Side-chain replacements in a nanobody against bleomycin resistance protein

The target was a bacterial bleomycin resistance protein: MDGNAGTDQTRHRETVELMNLTLDDAKAAARTLRRRLAEAGTSISHGLALETVAQQIGFKDWNTASARLSAEPAGTGAAVPVLRIQDEAVARTFYVDYLGFAVEWEHRFEPGMPLYVCVRRDETVLHLSEHHGDGTPGTVVWIPLRGVEAFHAELSGRPHPRLRPGIDRDAPGGPTVEVIDPFGNVLRFCEPTD

The starting nanobody, numbered sequentially along its chain, was: QVQLVESGGGLVQPGGSLRLSCAASGFNFKHYAMNWVRQPPGKGLEWVSDIGAVTGKTTYADSVEGRFTIIRDNDKKMVYLQMTSLKTEDTAVYYCARGGGYYSGKRRVLPGDYEGQGTQVTVSS

Predicted complex (target, then binder):
């Protein structure tokens, strides 16, 4: 991004500032446009708002903008840590009741076989596995978050007989709440400095 | 046996409101994320909303944010979808789902556990 003014200020500045625009951002801009015009006494169609935003951000029309902004290339996604657990009830107490994750799905090959479960909070997804060979004792997962103070307050407000984590303000990368699950897995919830 | 029973659908005019209900049984309801998904006529499944377990945190598809509200009642093992400002494009069969497969990538909705037949919502003049 070039912060200095060029000879074509409008093209230079607007193009650079819009490089991180997502499809959701463009749709939100169209909703805002429509709402603000309605507040001023002018009603426009949803389609006109979308076409207008598309042209403002440099595309010929909304179909082109939508296709360009919504393209999902082939490739890998975010990594999902697989953590070893050894007791379903203990894991649910820690990950669901205390940390506020929710179960997304679970799997056993047969009743009585090892559990494999997916838990999610916000954009963080973990797999918890009773299977031999999954995970490594002492595994550390570093989890970025916004609002480490609010997260700490949330955990402080939940009853837990033994856990009272603080905020380590000297941790690498930013203030961090670290918890260790009953199986030795370490979770570091860090609000990154930058 | 996991069961999810949807109800509350019907015919409504544009701009109208409906509240969908989902009765859950056969599992530890309070531990699971719950979702609404819908299937518009002649189209695939489309994710609508989810609600977290302990946090109760809600998220919504862009097309319904501001108009729909997902609510859970852990004591009654119920999930609700309060729909307002309904549009013709909201016409669909609505399904309640326990959890849901969720790929990274914004356009993907995997069905969760579907146990009922869904409830039809028709928004028409």
């Amino acid at each position: 991004m070039d912060g200095n003014a060029g000879t074509d200020q409008t093209r230079h500045r607007e193009t650079v500032e819009l490089m991180n625009l997502t499809l959701d951002d463009a749709k939100a801009a169209a909703r805002t446009l429509r709402r603000r015009l309605a507040e001023a006494g002018t009603s426009i169609s949803h389609g006109l708002a979308l076409e207008t935003v598309a042209q403002q951000i440099g595309f010929k029309d909304w179909n082109t903008a939508s296709a360009r902004l919504s393209a999902e290339p082939a490739g890998t996604g975010a990594a999902v840590p697989v953590l070893r657990i050894q007791d379903e009830a203990v894991a649910r107490t820690f990950y669901v009741d205390y940390l506020g994750f929710a179960v997304e799905w679970e799997h056993r090959f047969e009743p009585g076989m090892p559990l494999y479960v997916c838990v999610r909070r916000d954009e963080t997804v973990l797999h918890l596995s009773e299977h031999h060979g999954d995970g490594t004792p002492g595994t550390v997962v570093w989890i970025p978050l916004r609002g480490v103070e609010a997260f700490h307050a949330e955990l402080s407000g939940r009853p837990h007989p033994r856990l009272r984590p603080g905020i380590d303000r000297d941790a690498p990368g930013g203030p961090t709440v670290e918890v260790i699950d009953p199986f030795g897995n370490v979770l570091r919830f860090c609000e990154p400095t930058d | 046996q996991v069961q999810l029973v949807e109800s509350g659908g019907g015919l409504v005019q544009p701009g109208g409101s409906l509240r969908l209900s989902c009765a859950a049984s056969g599992f530890n309801f309070k531990h699971y994320a719950m979702n609404w998904v819908r299937q518009p006529p002649g189209k695939g499944l489309e994710w609508v909303s989810d609600i977290g377990a302990v946090t109760g945190k809600t998220t919504y598809a862009d097309s319904v944010e501001g108009r729909f509200t997902i609510i859970r009642d852990n004591d009654k093992k119920m999930v609700y979808l309060q729909m307002t400002s309904l549009k013709t494009e909201d016409t669909a069969v609505y399904y309640c789902a326990r959890g849901g497969g969720y790929y990274s990538g914004k356009r993907r909705v995997l069905p969760g556990d579907y146990e009922g037949q869904g409830t039809q919502v028709t928004v028409s003049s």

Every structure and outcome described here was computed, not measured.

Round 1. Changing the nanobody's His31 to Tyr and Lys57 to Thr made predicted affinity far lower. His31 had hydrogen-bonded to Arg92 and Asp97 on a target helix, and Lys57 had formed a salt bridge with target Asp122. The variant could not be placed reliably, and either replacement might have been responsible. The starting design remained the running best.

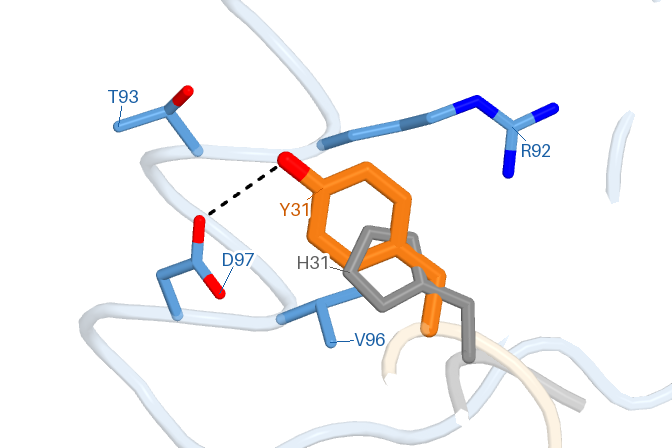
His31 to Tyr is shown with the old side chain in gray, the new one in orange, and target Arg92, Thr93, Val96 and Asp97 in blue. Only one of the repeated predictions is pictured each time, with dashes for its possible hydrogen bonds; the text follows the consensus of the predictions, so the two can differ.

Round 2. His31 to Tyr, now paired with Val54 to Ala, was predicted to diminish binding sharply. Val54 had rested against target Val96 and Arg158, which a smaller alanine might not reach, though no dependable pose emerged. Suspicion fell on the tyrosine common to both rounds, but it had not been tested alone.

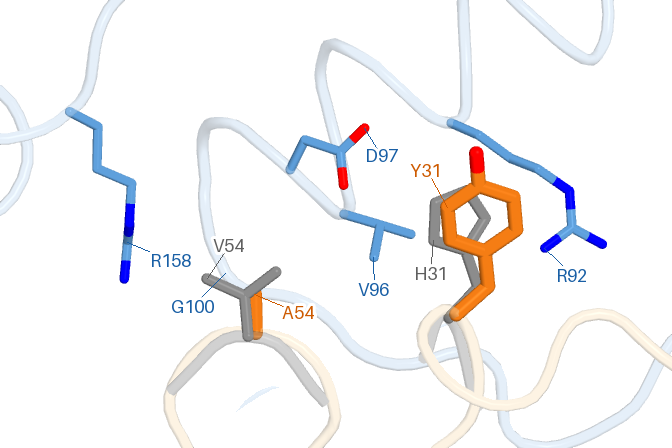
His31 to Tyr and Val54 to Ala are laid onto the earlier pose, beside target Arg92, Val96, Asp97, Gly100 and Arg158.

Round 3. Ala33 to Ile together with Lys106 to Gln was predicted to boost binding, and both entered the running best. As the pose shifted, isoleucine kept alanine's backbone hydrogen bond to target Val103 and added packing against Ala102, Glu104 and Arg120 on the target's strands. Lys106 had only grazed target Asp24 and Glu72, and glutamine found no lasting partner. The added packing seemed the likelier cause, though the replacements were not separated.

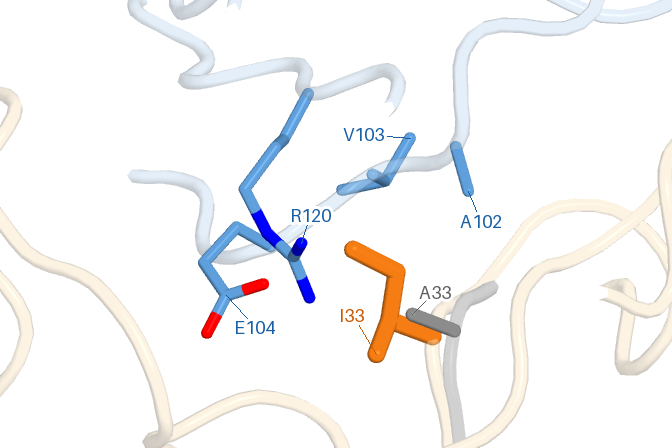
Ala33 to Ile is shown with target Ala102, Val103, Glu104 and Arg120.

Round 4. Tyr32 to Phe with Gly99 to Ala was computed to be highly unfavorable. Tyr32, in CDR1, had lain against target Val103 and Glu106 and hydrogen-bonded to Arg92 and Glu106, while Gly99 had brushed target Glu104. With no trustworthy pose, the missing hydroxyl and the added methyl group both remained possible causes.

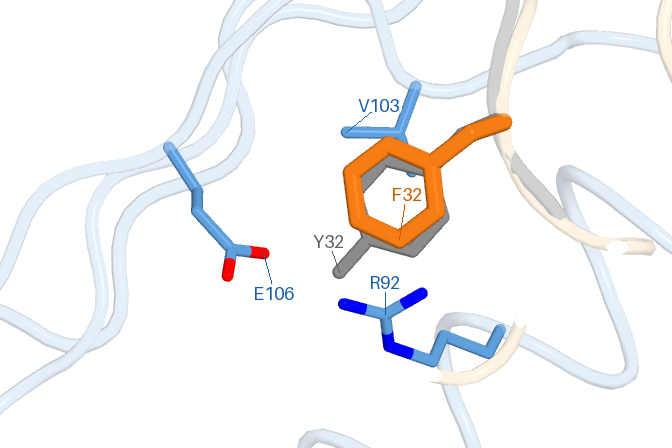
Tyr32 to Phe is laid onto the earlier pose, near target Arg92, Val103 and Glu106.

Round 5. The nanobody's Gln106 to Arg was predicted to be harmless, leaving things about level. Glutamine had made no steady contact, whereas arginine formed a salt bridge with target Glu72 in a shifted pose. Perhaps the cost of taking those charges out of water offset their attraction. The running best kept Gln106.

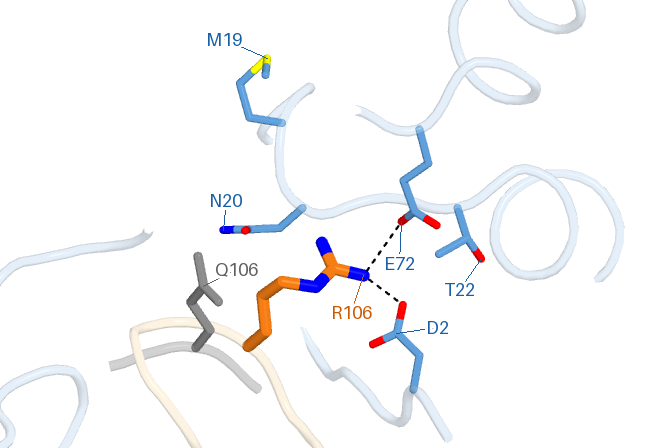
Gln106 to Arg appears with target Asp2, Met19, Asn20, Thr22 and Glu72, the old binder laid onto the new pose.

Round 6. Tyr102 to Glu was predicted to destabilize the complex severely. In the running best, this tyrosine had leaned on target Arg120 and hydrogen-bonded to target Glu123. The variant had no reliable placement, but losing the ring and bringing a negative charge near Glu123 could both have hurt.

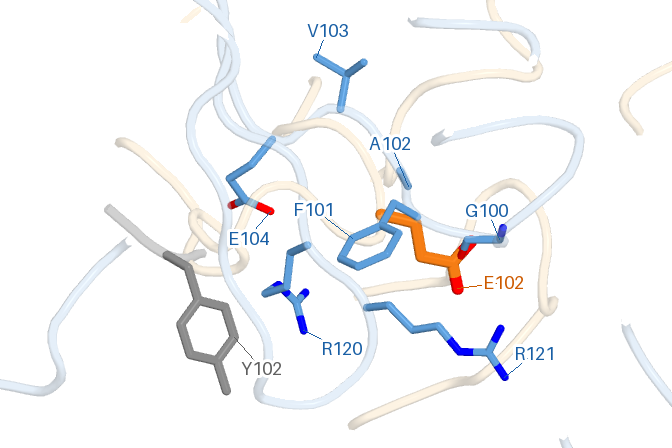
Tyr102 to Glu is laid onto the earlier pose, with target Gly100, Phe101, Ala102, Val103, Glu104, Arg120 and Arg121.

Round 7. With Asp50 to Trp, predicted affinity was much lower. This CDR2 aspartate had formed a salt bridge with target Arg120. Tryptophan lacked the complementary charge and may also have been too bulky, although the resulting pose was too uncertain to tell.

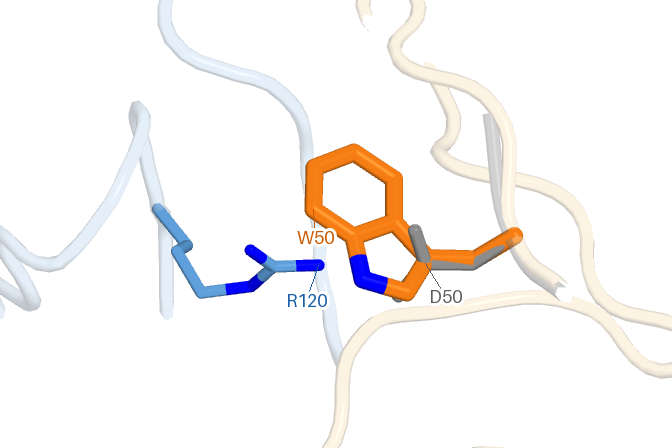
Asp50 to Trp is superimposed on the earlier pose beside target Arg120.

Round 8. Tyr32 to Asn combined with Tyr102 to Phe was predicted to be very harmful. One replacement removed the ring that had covered target Val103 and Glu106, and the other took the hydroxyl from the tyrosine that had bonded to target Glu123. No convincing pose was found, and the blame could not be divided.

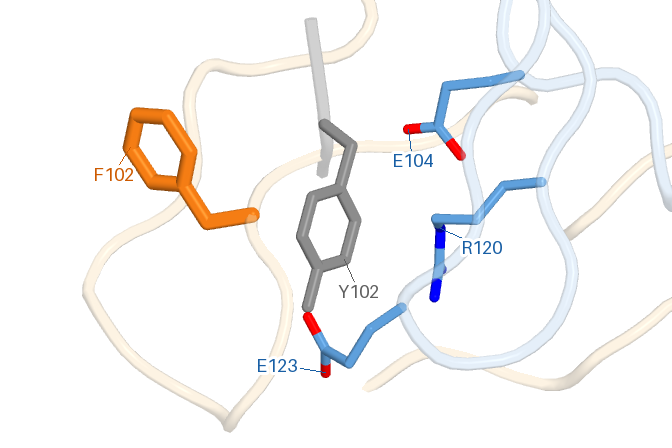
Tyr102 to Phe is laid onto the earlier pose, with target Glu104, Arg120 and Glu123.

Round 9. Tyr32 to Val, on its own, was predicted to diminish binding greatly. The new contacts were uncertain, but a short, nonpolar side chain could not reproduce tyrosine's hydrogen bonds to target Arg92 and Glu106. All the variants at this position were consistent with a need for both reach and a hydroxyl, though only this one isolated the site.

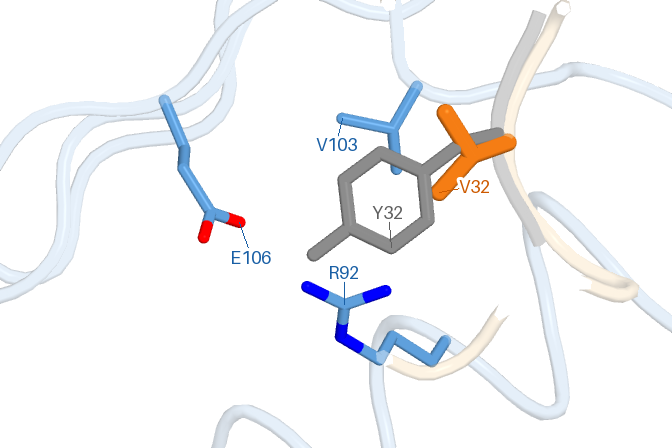
Tyr32 to Val is superimposed on the earlier pose near target Arg92, Val103 and Glu106.

Round 10. Ile33 to Tyr was predicted to stabilize the complex, and the variant became the running best. In a shifted pose, tyrosine retained the packing against target Ala102, Glu104 and Arg120 and the backbone bond to Val103. It also hydrogen-bonded to the backbone of Arg120. The site apparently had room for a ring and rewarded a polar tip.

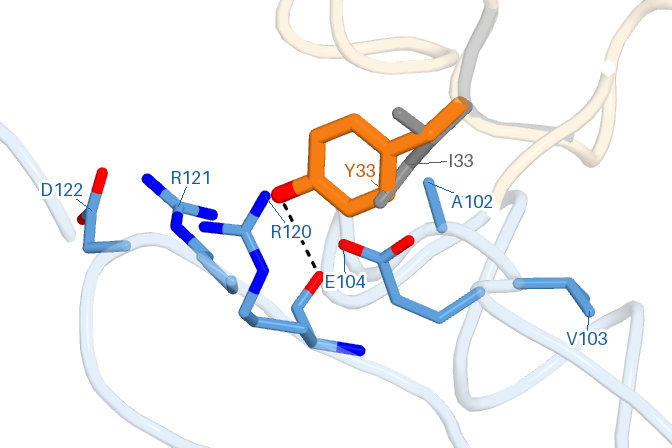
Ile33 to Tyr appears with target Ala102, Val103, Glu104, Arg120, Arg121 and Asp122, the old binder laid onto the new pose.

Round 11. Ala53 to Ile was computed to be strongly unfavorable. The alanine had sat against target Ala102, and the variant yielded no credible pose. The fit there was probably already too close for a larger, branched side chain.

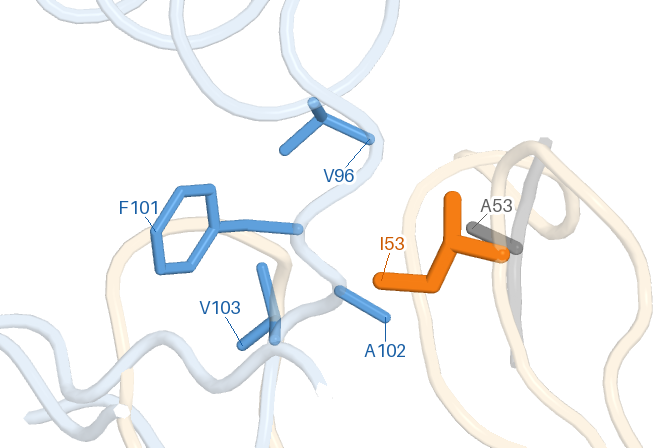
Ala53 to Ile is laid onto the earlier pose, with target Val96, Phe101, Ala102 and Val103.

Round 12. His31 to Leu left predicted affinity far lower. Histidine had packed against target Arg92, Val96 and Asp97, hydrogen-bonded to the two charged residues, and paired its backbone with target Val103. Although the variant could not be positioned with confidence, leucine's inability to form side-chain hydrogen bonds offered a likely explanation.

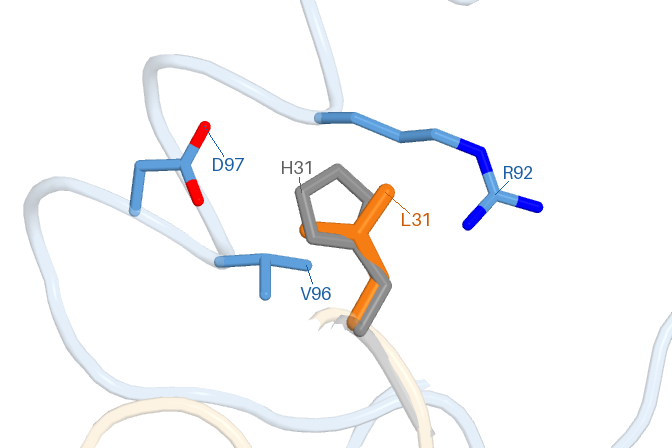
His31 to Leu is superimposed on the earlier pose beside target Arg92, Val96 and Asp97.

Round 13. The nanobody's Gly100 to Lys was predicted to destabilize the complex greatly. Lysine kept glycine's backbone hydrogen bonds to target Glu104 and added contact with target Trp105, while nanobody Lys57 gained packing against target Asp122. But the pose moved: Tyr32 lost its hydrogen bond to target Arg92 and its packing against Glu106, and Val54 parted from the target's own Gly100. Accommodating a side chain here seemingly cost more than the new contacts returned.

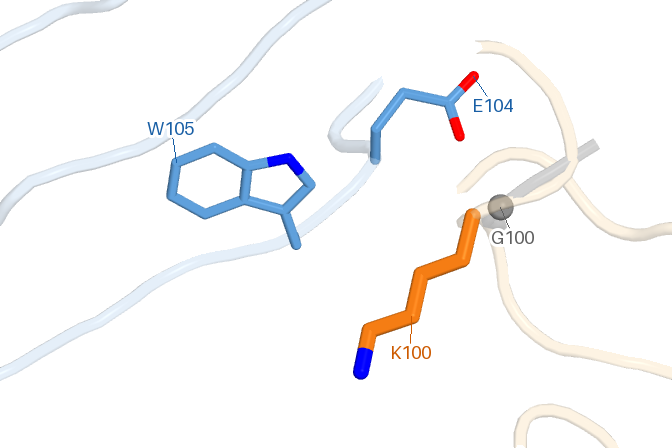
Gly100 to Lys appears with target Glu104 and Trp105, the old binder laid onto the new pose.

Round 14. Thr55 to Asp was predicted to be harmful, though less drastically. Threonine had nestled against Gly100 in a target loop, whereas aspartate only skimmed that residue and target Arg158. The shifted pose brought Tyr102 against target Val125, which apparently did not make up for the looser fit.

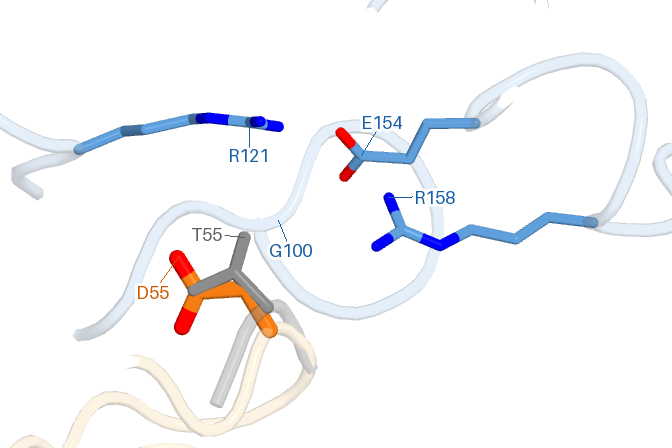
Thr55 to Asp is shown with target Gly100, Arg121, Glu154 and Arg158.

Round 15. Ser104 to Gln was predicted to be helpful and was carried into the running best. The pose shifted, but neither side chain touched the target consistently, so the contacts did not explain the gain.

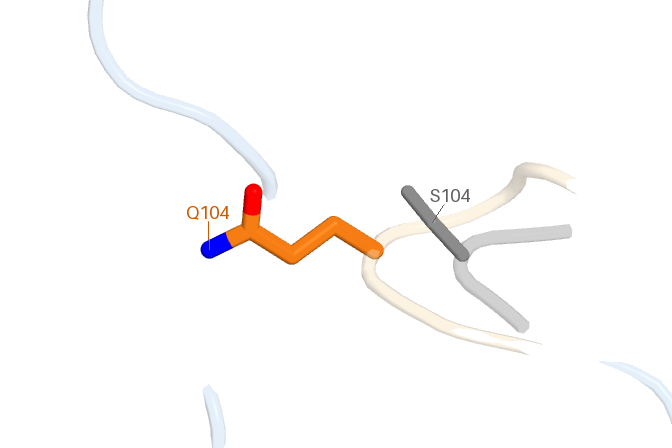
Ser104 to Gln is shown with no target residue close enough to be drawn.

Round 16. His31 to Val with Leu110 to Ile was predicted to diminish binding steeply. Valine packed against target Arg92, Val96 and Val103 and kept the backbone bond to Val103. However, histidine's hydrogen bonds to target Arg92 and Asp97 disappeared, as did the one from Tyr32 to Arg92. Neither residue at position 110 made steady contact. That replacement could not be excluded as a cause, but round 12 also pointed toward the loss of histidine.

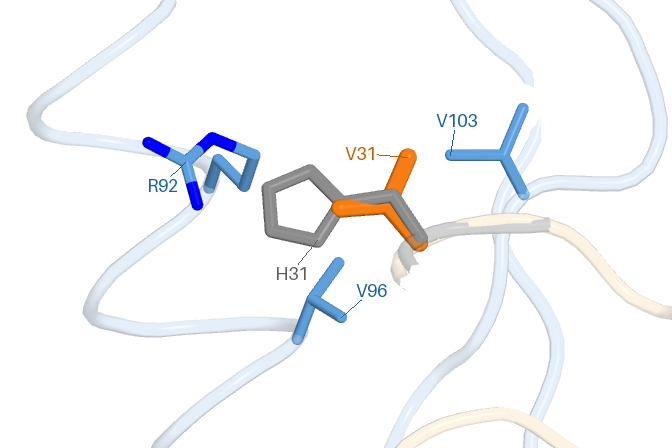
His31 to Val appears with target Arg92, Val96 and Val103, the old binder laid onto the new pose.

The best design overall came from round 15 and carried Ala33 to Tyr, Ser104 to Gln and Lys106 to Gln. Its predicted affinity was far higher than that of the starting nanobody, and its interface was modelled with confidence.

Its sequence was: QVQLVESGGGLVQPGGSLRLSCAASGFNFKHYYMNWVRQPPGKGLEWVSDIGAVTGKTTYADSVEGRFTIIRDNDKKMVYLQMTSLKTEDTAVYYCARGGGYYQGQRRVLPGDYEGQGTQVTVSS

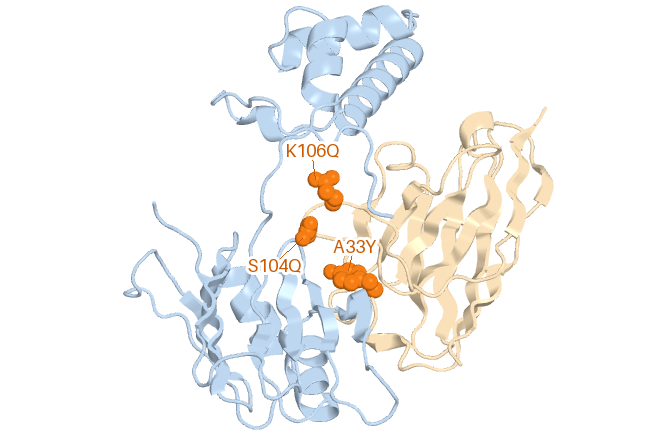
The whole final complex is shown with the target in pale blue, the binder in pale orange, and side chains that differ from the start as orange spheres.

So what did this target want from a binder? The predictions favored backbone pairing with one of its strands, from nanobody residues 31 and 33 to target Val103 and from nanobody Gly100 to target Glu104. Around that pairing they favored three polar rings in CDR1: His31 facing target Arg92 and Asp97, Tyr32 bridging target Arg92 and Glu106, and Tyr33 covering target Ala102, Glu104 and Arg120. Complementary charges flanked them, with nanobody Asp50, Lys57 and Arg98 meeting target Arg120, Asp122 and Glu106, respectively. The favored design also kept a small Ala53, compact Val54 and Thr55 against target Gly100, and an aromatic Tyr102 against target Arg120.

On the nanobody, the predictions argued against aliphatic side chains at 31 or 32, added bulk at 50, 53 or 100, and negative charge at 55 or 102. They favored extra contact where it left the existing hydrogen bonds intact, as at position 33, while a new salt bridge from position 106 brought no clear benefit.